A minibinder against shikimate kinase

The binder covered a surface of shikimate kinase from Bacteroidota that included a glycine-rich loop, the helix following it, and neighboring helices bearing both hydrophobic side chains and many lysines and arginines. The binder was a helical protein of 79 residues. All structures here were modeled, and every verdict on binding was a prediction drawn from the modeled interface, not a measurement.

Target sequence: MRIYVLGYMGSGKTTQGQKLAKKLGLDFYDLDALIEDAAGMKVAEIFAEKGEQHFRELEADVLRGTVLFPDAVIACGGGTPCYYNNMQWMNNRGATVWFHLPPEIIAGRIKKKKAKRPLIAHLPDEEILPFIREKLQERSYFYGKAQFHFDLSEMSVKEIAAGLCEAIPQLR

Starting binder: GQEELEKLAKKIQKRKDEAQDEKEMKMDLYFDLLEEIAKKGGDPKLDKSVKEAYKAFSKEIDPLLEKLQEELEEVEALM

Computed backbone of the complex, before any changes:
Amino acid sequence: MRIYVLGYMGSGKTTQGQKLAKKLGLDFYDLDALIEDAAGMKVAEIFAEKGEQHFRELEADVLRGTVLFPDAVIACGGGTPCYYNNMQWMNNRGATVWFHLPPEIIAGRIKKKKAKRPLIAHLPDEEILPFIREKLQERSYFYGKAQFHFDLSEMSVKEIAAGLCEAIPQLR
Amino acid sequence: GQEELEKLAKKIQKRKDEAQDEKEMKMDLYFDLLEEIAKKGGDPKLDKSVKEAYKAFSKEIDPLLEKLQEELEEVEALM
Repeated sequence: MRIYVLGYMGSGKTTQGQKLAKKLGLDFYDLDALIEDAAGMKVAEIFAEKGEQHFRELEADVLRGTVLFPDAVIACGGGTPCYYNNMQWMNNRGATVWFHLPPEIIAGRIKKKKAKRPLIAHLPDEEILPFIREKLQERSYFYGKAQFHFDLSEMSVKEIAAGLCEAIPQLR
Repeated sequence: GQEELEKLAKKIQKRKDEAQDEKEMKMDLYFDLLEEIAKKGGDPKLDKSVKEAYKAFSKEIDPLLEKLQEELEEVEALM
């Protein structure tokens, strides 16, 4: 059983996805790590040096290669669902799970360490929440097409794993 | 003792999880910045904020994760 985990920043997709995989007895893969293996470069370097179109093409190719992992949780990048019909492809090849958080919680986490984040260090605090809301609104069109939605402010990974086991007979 | 090693491993794992969550947040912010620059017709290779963000990965968060992984392996080898 393949389970694709999606979410915007601050959702903890990788750490929560690893915990989910352990509770379900599945392998775990991080799509960004798979992209890095395929390219021989860090994902930040790929995007900066080769450009967005190249990165998204490589991301889509590596994503489709995940058919080689039949029993796994795969954590996707925040932008992965938004390109090249990736969301539809994942829905046709496995279960899709949106780990979401309220934008207020995400903004609060960003504000706590703002000075350590050069990309937003100069952004006024009052502009952080609107920025997060705008980006999440743009991406939630795609995230909303996930088969399963879980709010991480209300549910533990243990509860999510139990819900998936009840809904997906192959996990029993 | 063995109990003390287990407590230390859990502490290191918690720090590693926190660093991994921070990396995820920084990466998503990085991609959002690159997308905004491209929308405005800019070149990310020339943008100072992109260069500074890339240095934060290579000089700070990635070395921290490597160090924590090594510390965890050393503790687990004694268990």

Each variant was made from, and compared with, the best design up to that point, called the parent. Mutations were always in the binder.

1. Asp28Pro replaced a residue in the binder's first helix that lay against the target's Met9, hydrogen-bonded to its backbone and formed a salt bridge with target Lys13. The mutation was predicted to be tolerated, and the parent was kept. Proline held only the packing against Met9, suggesting that the polar contacts were dispensable here or were offset by shifts elsewhere.

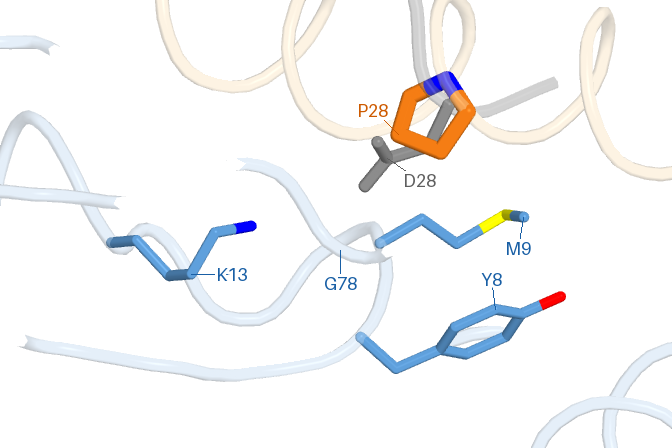
Asp28Pro, with the old side chain in gray, the new one in orange, and target Tyr8, Met9, Lys13 and Gly78 in blue. Here and below, any dashes link polar atoms that lie close in one sampled model; the description keeps to bonds found in a majority of the models.

2. Met25Gln altered a first-helix side chain nestled among the target's Met9, Arg109, Ile110 and Arg117. Computed binding went down, and the complex could not be modeled with confidence. A polar amide probably suited this patch of hydrophobic residues and arginine stems poorly.

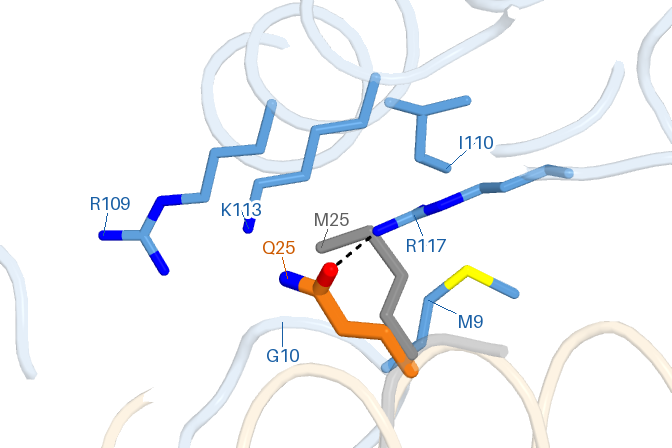
Met25Gln beside target Met9, Arg109, Ile110 and Arg117.

3. Phe31Tyr added a hydroxyl to a ring that sat against the target's Val43, Phe47 and Phe55. This was predicted to be damaging. No reliable arrangement emerged, but the hydroxyl may have been crowded or left without a partner in this hydrophobic pocket.

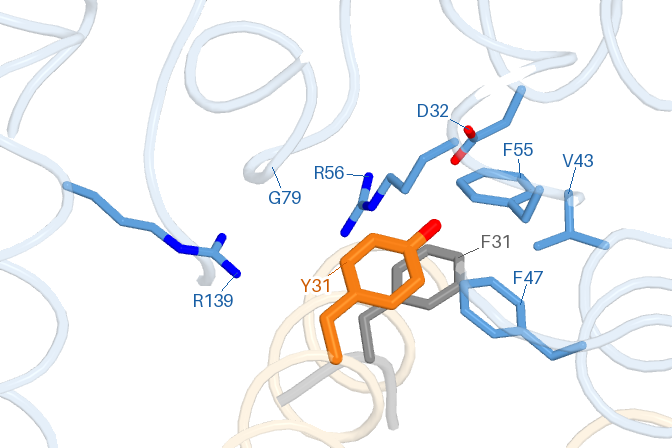
Phe31Tyr with target Val43, Phe47 and Phe55.

4. Met25Leu changed the methionine that touched target Met9, Arg109, Ile110 and Arg117. Computed binding held roughly steady, so methionine stayed. Leucine reached Ile110 and Arg117 only, which suggested that hydrophobic character mattered more than methionine's full reach.

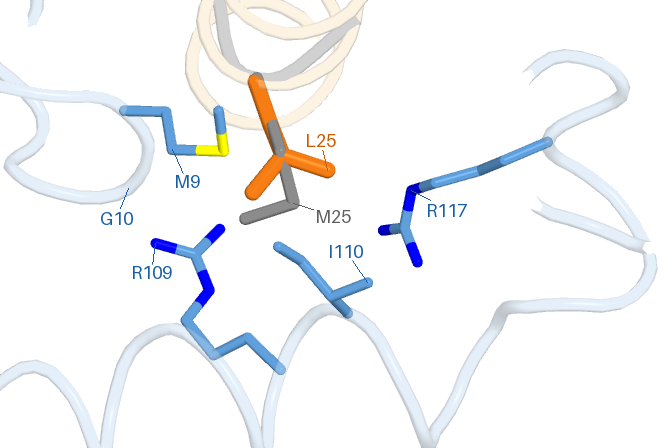
Met25Leu among target Met9, Arg109, Ile110 and Arg117.

5. Asp17Glu lengthened an acidic residue resting on the target's Thr15, at one end of the first helix's contact face. The prediction was essentially unchanged, and aspartate remained. Glutamate kept that contact and added a salt bridge to target Lys19, perhaps too exposed to solvent to be worth much.

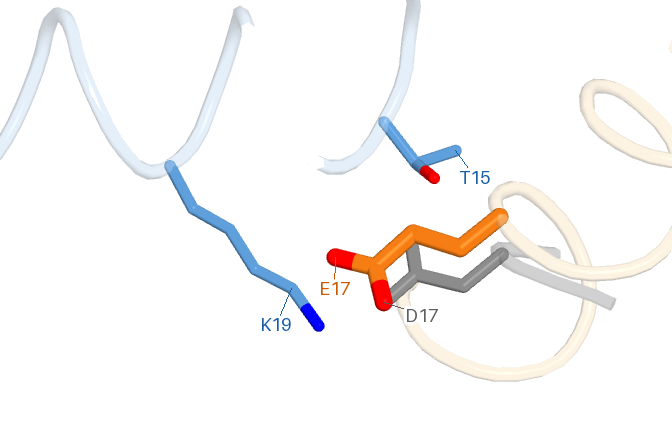
Asp17Glu near target Thr15 and Lys19.

6. Met25Asn put a short amide in place of the side chain lying between target Met9, Arg109, Ile110 and Arg117. Down went computed binding, with no trustworthy placement of the binder. Both amides had now scored below the parent while leucine matched it, pointing to a need for nonpolar packing.

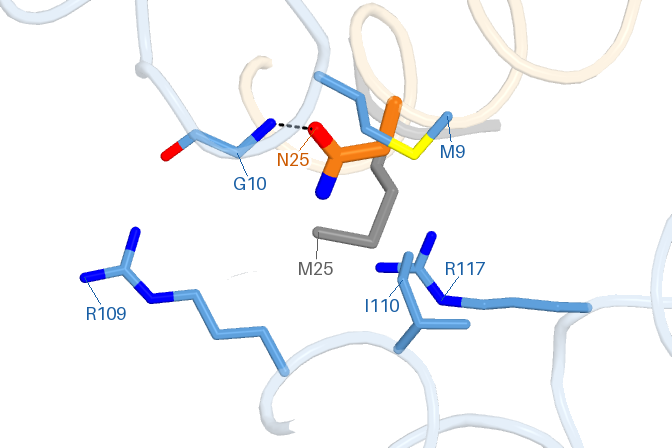
Met25Asn next to target Met9, Arg109, Ile110 and Arg117.

7. Glu52Arg reversed a charge on the binder's second helix, where glutamate only grazed the target's Pro118. The swap was predicted to be neutral and was not retained. Arginine leaned on Pro118 but found no charged partner, so this peripheral contact probably added little.

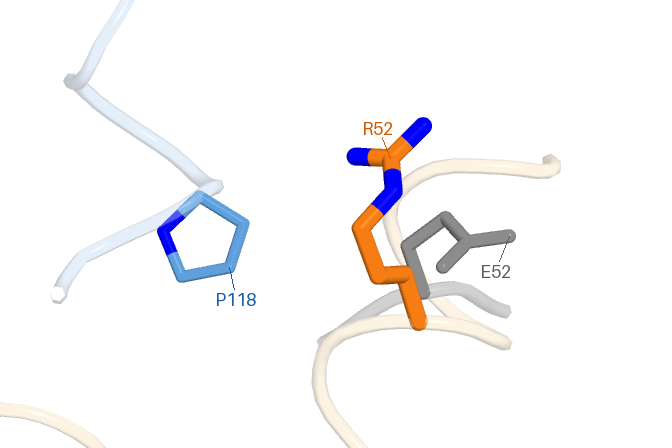
Binder Glu52Arg beside target Pro118.

8. Leu34Phe enlarged a first-helix residue in contact with the target's Phe47. Computed binding stayed about level, leaving the parent in place. The new ring also met Phe47, as binder Tyr30 now did, but Tyr30 and binder Leu33 both lost target Leu119. Gains and losses may have canceled.

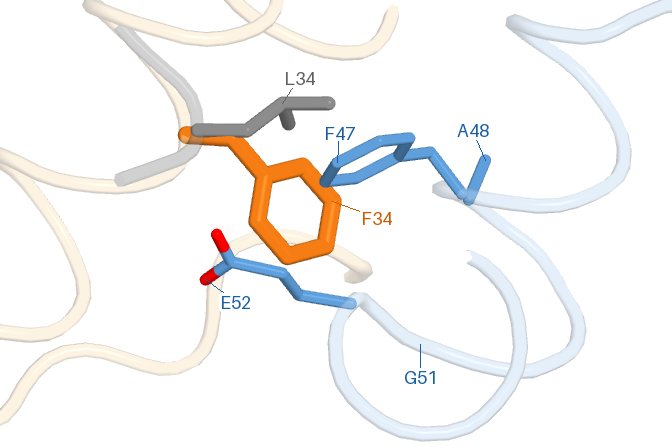
Leu34Phe with target Phe47, Ala48, Gly51 and Glu52.

9. Gln20Tyr introduced an aromatic ring where glutamine lay against the target's Thr14 and Thr15. The mutation was predicted to be damaging, and the binder's position became uncertain. The ring was possibly too bulky to sit so near the threonines, though no dependable contacts were available to show it.

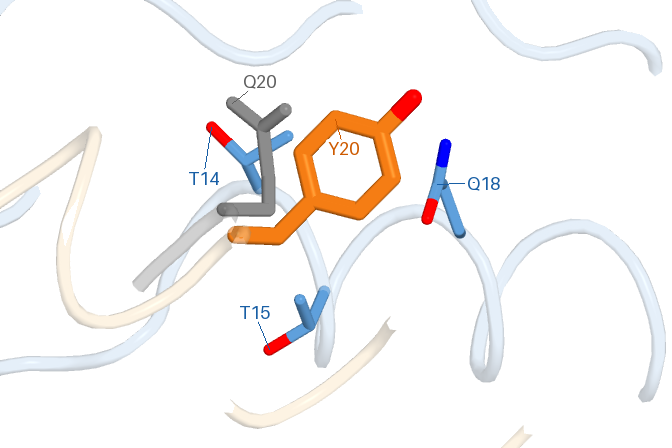
Gln20Tyr near target Thr14, Thr15 and Gln18.

10. Glu24Asp shortened an acid that hydrogen-bonded to the backbone of the target's Gly12, Lys13 and Thr14, touched Gly12 and Lys13, and formed a salt bridge with Lys13. Computed binding went up, and this variant became the parent. Aspartate bonded only to Thr14, through both backbone and side chain, while binder Asp28 gained a hydrogen bond to the backbone of target Gly78. The shorter acid may have let the helix settle better against the glycine-rich loop, despite making fewer contacts itself.

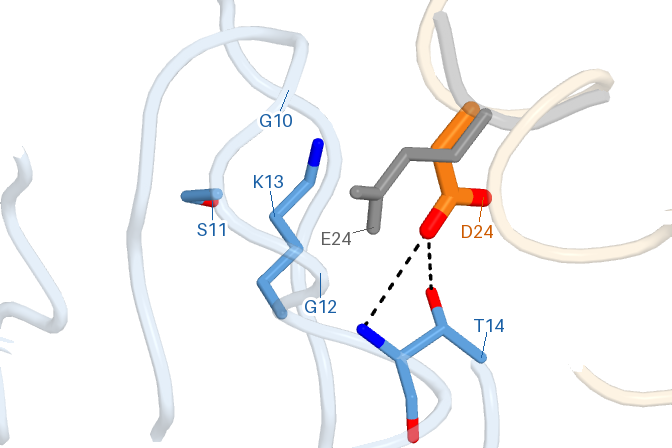
Glu24Asp at target Gly10, Ser11, Gly12, Lys13 and Thr14.

11. Leu34Met placed a more flexible side chain where leucine met the target's Phe47. It was predicted to be tolerated, without displacing the parent. Methionine made the same contact, so the position seemed to accept hydrophobic residues of several shapes.

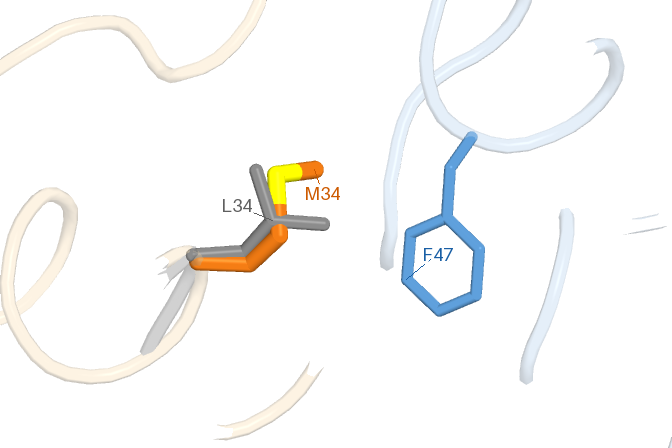
Leu34Met beside target Phe47.

12. Asp17Tyr exchanged the acid resting on target Thr15 for an aromatic residue. Computed binding fell. Tyrosine lay against target Thr15 and Lys19, but farther along the helix binder Asp28 lost its bond to target Gly78 while gaining a salt bridge to Arg139, and binder Glu35 lost its bond to target Tyr83. Since glutamate had been tolerated, the ring's bulk or the missing negative charge may have been responsible.

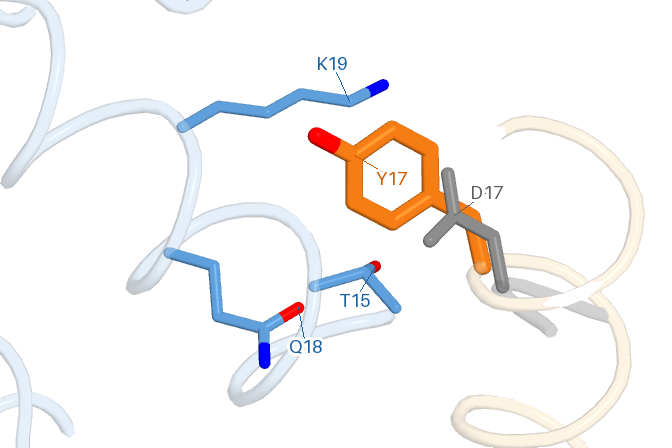
Asp17Tyr with target Thr15, Gln18 and Lys19.

13. Glu35Thr removed a first-helix acid that formed salt bridges with the target's Lys135 and Arg139 and a hydrogen bond with its Tyr83, and that also sat near the target's Glu52. The mutation was predicted to be advantageous and was carried forward. Threonine merely brushed target Phe47 and Glu52, while binder Asp24, Leu29 and Leu34 gained contacts with target Lys13, Arg117 and Ala48, respectively. Relief from repulsion by Glu52, or from burying a charge, plausibly outweighed the lost salt bridges.

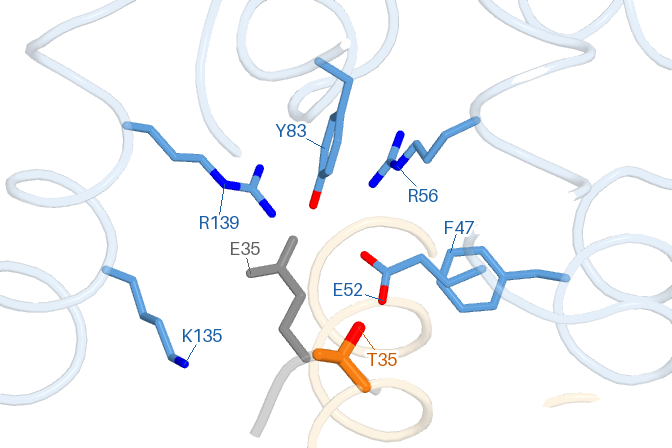
Glu35Thr among target Phe47, Glu52, Arg56, Tyr83, Lys135 and Arg139.

14. Asp21Ser trimmed a first-helix residue that both touched and hydrogen-bonded to the target's Thr15. Computed binding dropped sharply. Serine hardly reached Thr15, and binder Asp24 gave up its salt bridge with target Lys13 as binder Asp28 gained one. The aspartate had probably anchored this stretch of helix, with a reach and charge that serine lacked.

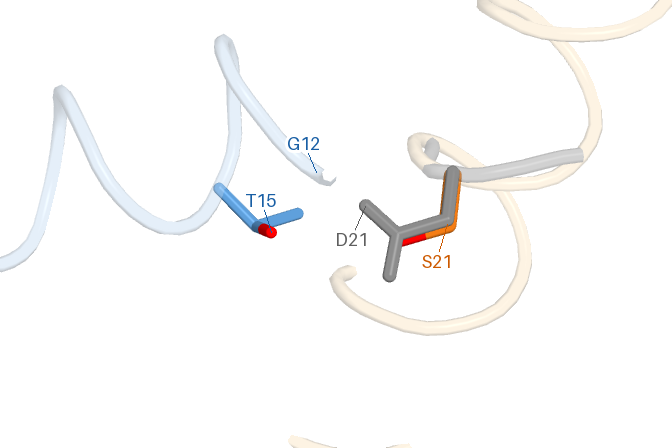
Asp21Ser near target Gly12 and Thr15.

15. Asp28Glu extended an acid that, in this parent, contacted the target's Met9, bonded to its backbone and paired with target Arg139. Little changed in computed binding, and aspartate was kept. Glutamate retained the salt bridge and lay against target Tyr8, Met9 and Gly78, but lost the backbone bond. As with proline, that bond appeared not to be essential.

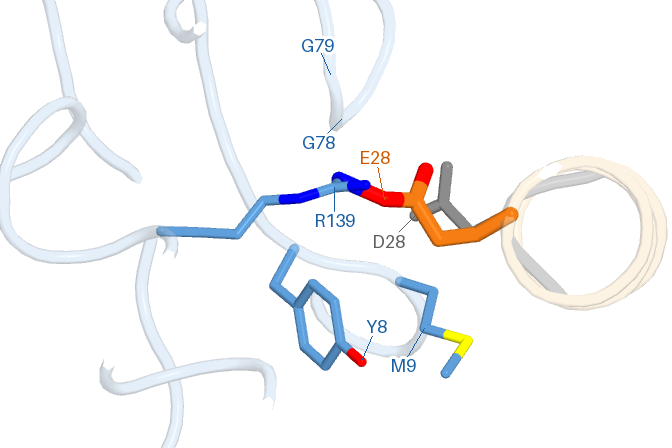
Asp28Glu with target Tyr8, Met9, Gly78 and Arg139.

16. Lys26Met replaced a positive first-helix residue that by now made only glancing contact with the target's Lys116. The prediction was for an advantageous change, and the variant became the parent. Methionine settled against target Arg117, Leu119 and Ile120, while binder Glu22 and Met25 gained contact with target Lys113. The likely benefit was twofold: filling a hydrophobic patch and withdrawing a positive charge from a basic neighborhood.

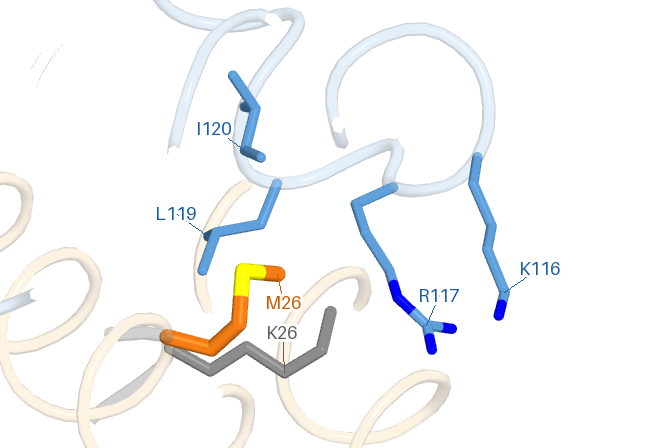
Lys26Met beside target Lys116, Arg117, Leu119 and Ile120.

The best design overall combined Glu24Asp, Glu35Thr and Lys26Met. Its predicted binding was far better than that of the starting binder, and its interface was modeled with confidence.

Final binder: GQEELEKLAKKIQKRKDEAQDEKDMMMDLYFDLLTEIAKKGGDPKLDKSVKEAYKAFSKEIDPLLEKLQEELEEVEALM

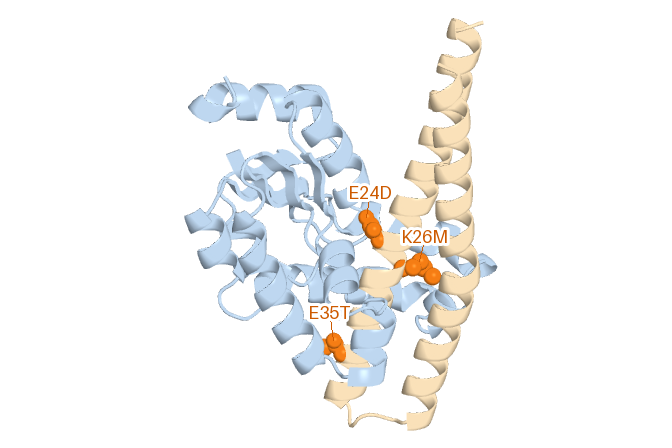
The whole final complex, with the target in pale blue, the binder in pale orange, and side chains that differ from the start as orange spheres.

The predictions favored a binder whose first helix carried most of the interface, with acids at the glycine-rich loop and hydrophobic residues beyond. They preferred aspartate at binder position 21, bonded to target Thr15, and the shorter acid at 24, bonded to target Thr14. Position 25 called for methionine or leucine near target Ile110, position 26 for methionine against target Leu119 and Ile120, and position 31 for phenylalanine among target Val43, Phe47 and Phe55. At 35, small, neutral threonine was favored over glutamate, and in the final model it hydrogen-bonded to target Glu52. Binder Asp32, which bonded to target Tyr8 and Arg139, was never varied, so its importance went untested.

Positions 28, 34 and 52 accepted the substitutions tried, and 17 took either acid. The predictions argued against amides at 25, tyrosine at 17, 20 or 31, and serine at 21. Overall, they favored side chains matched in size and polarity to their surroundings over those that simply added contacts.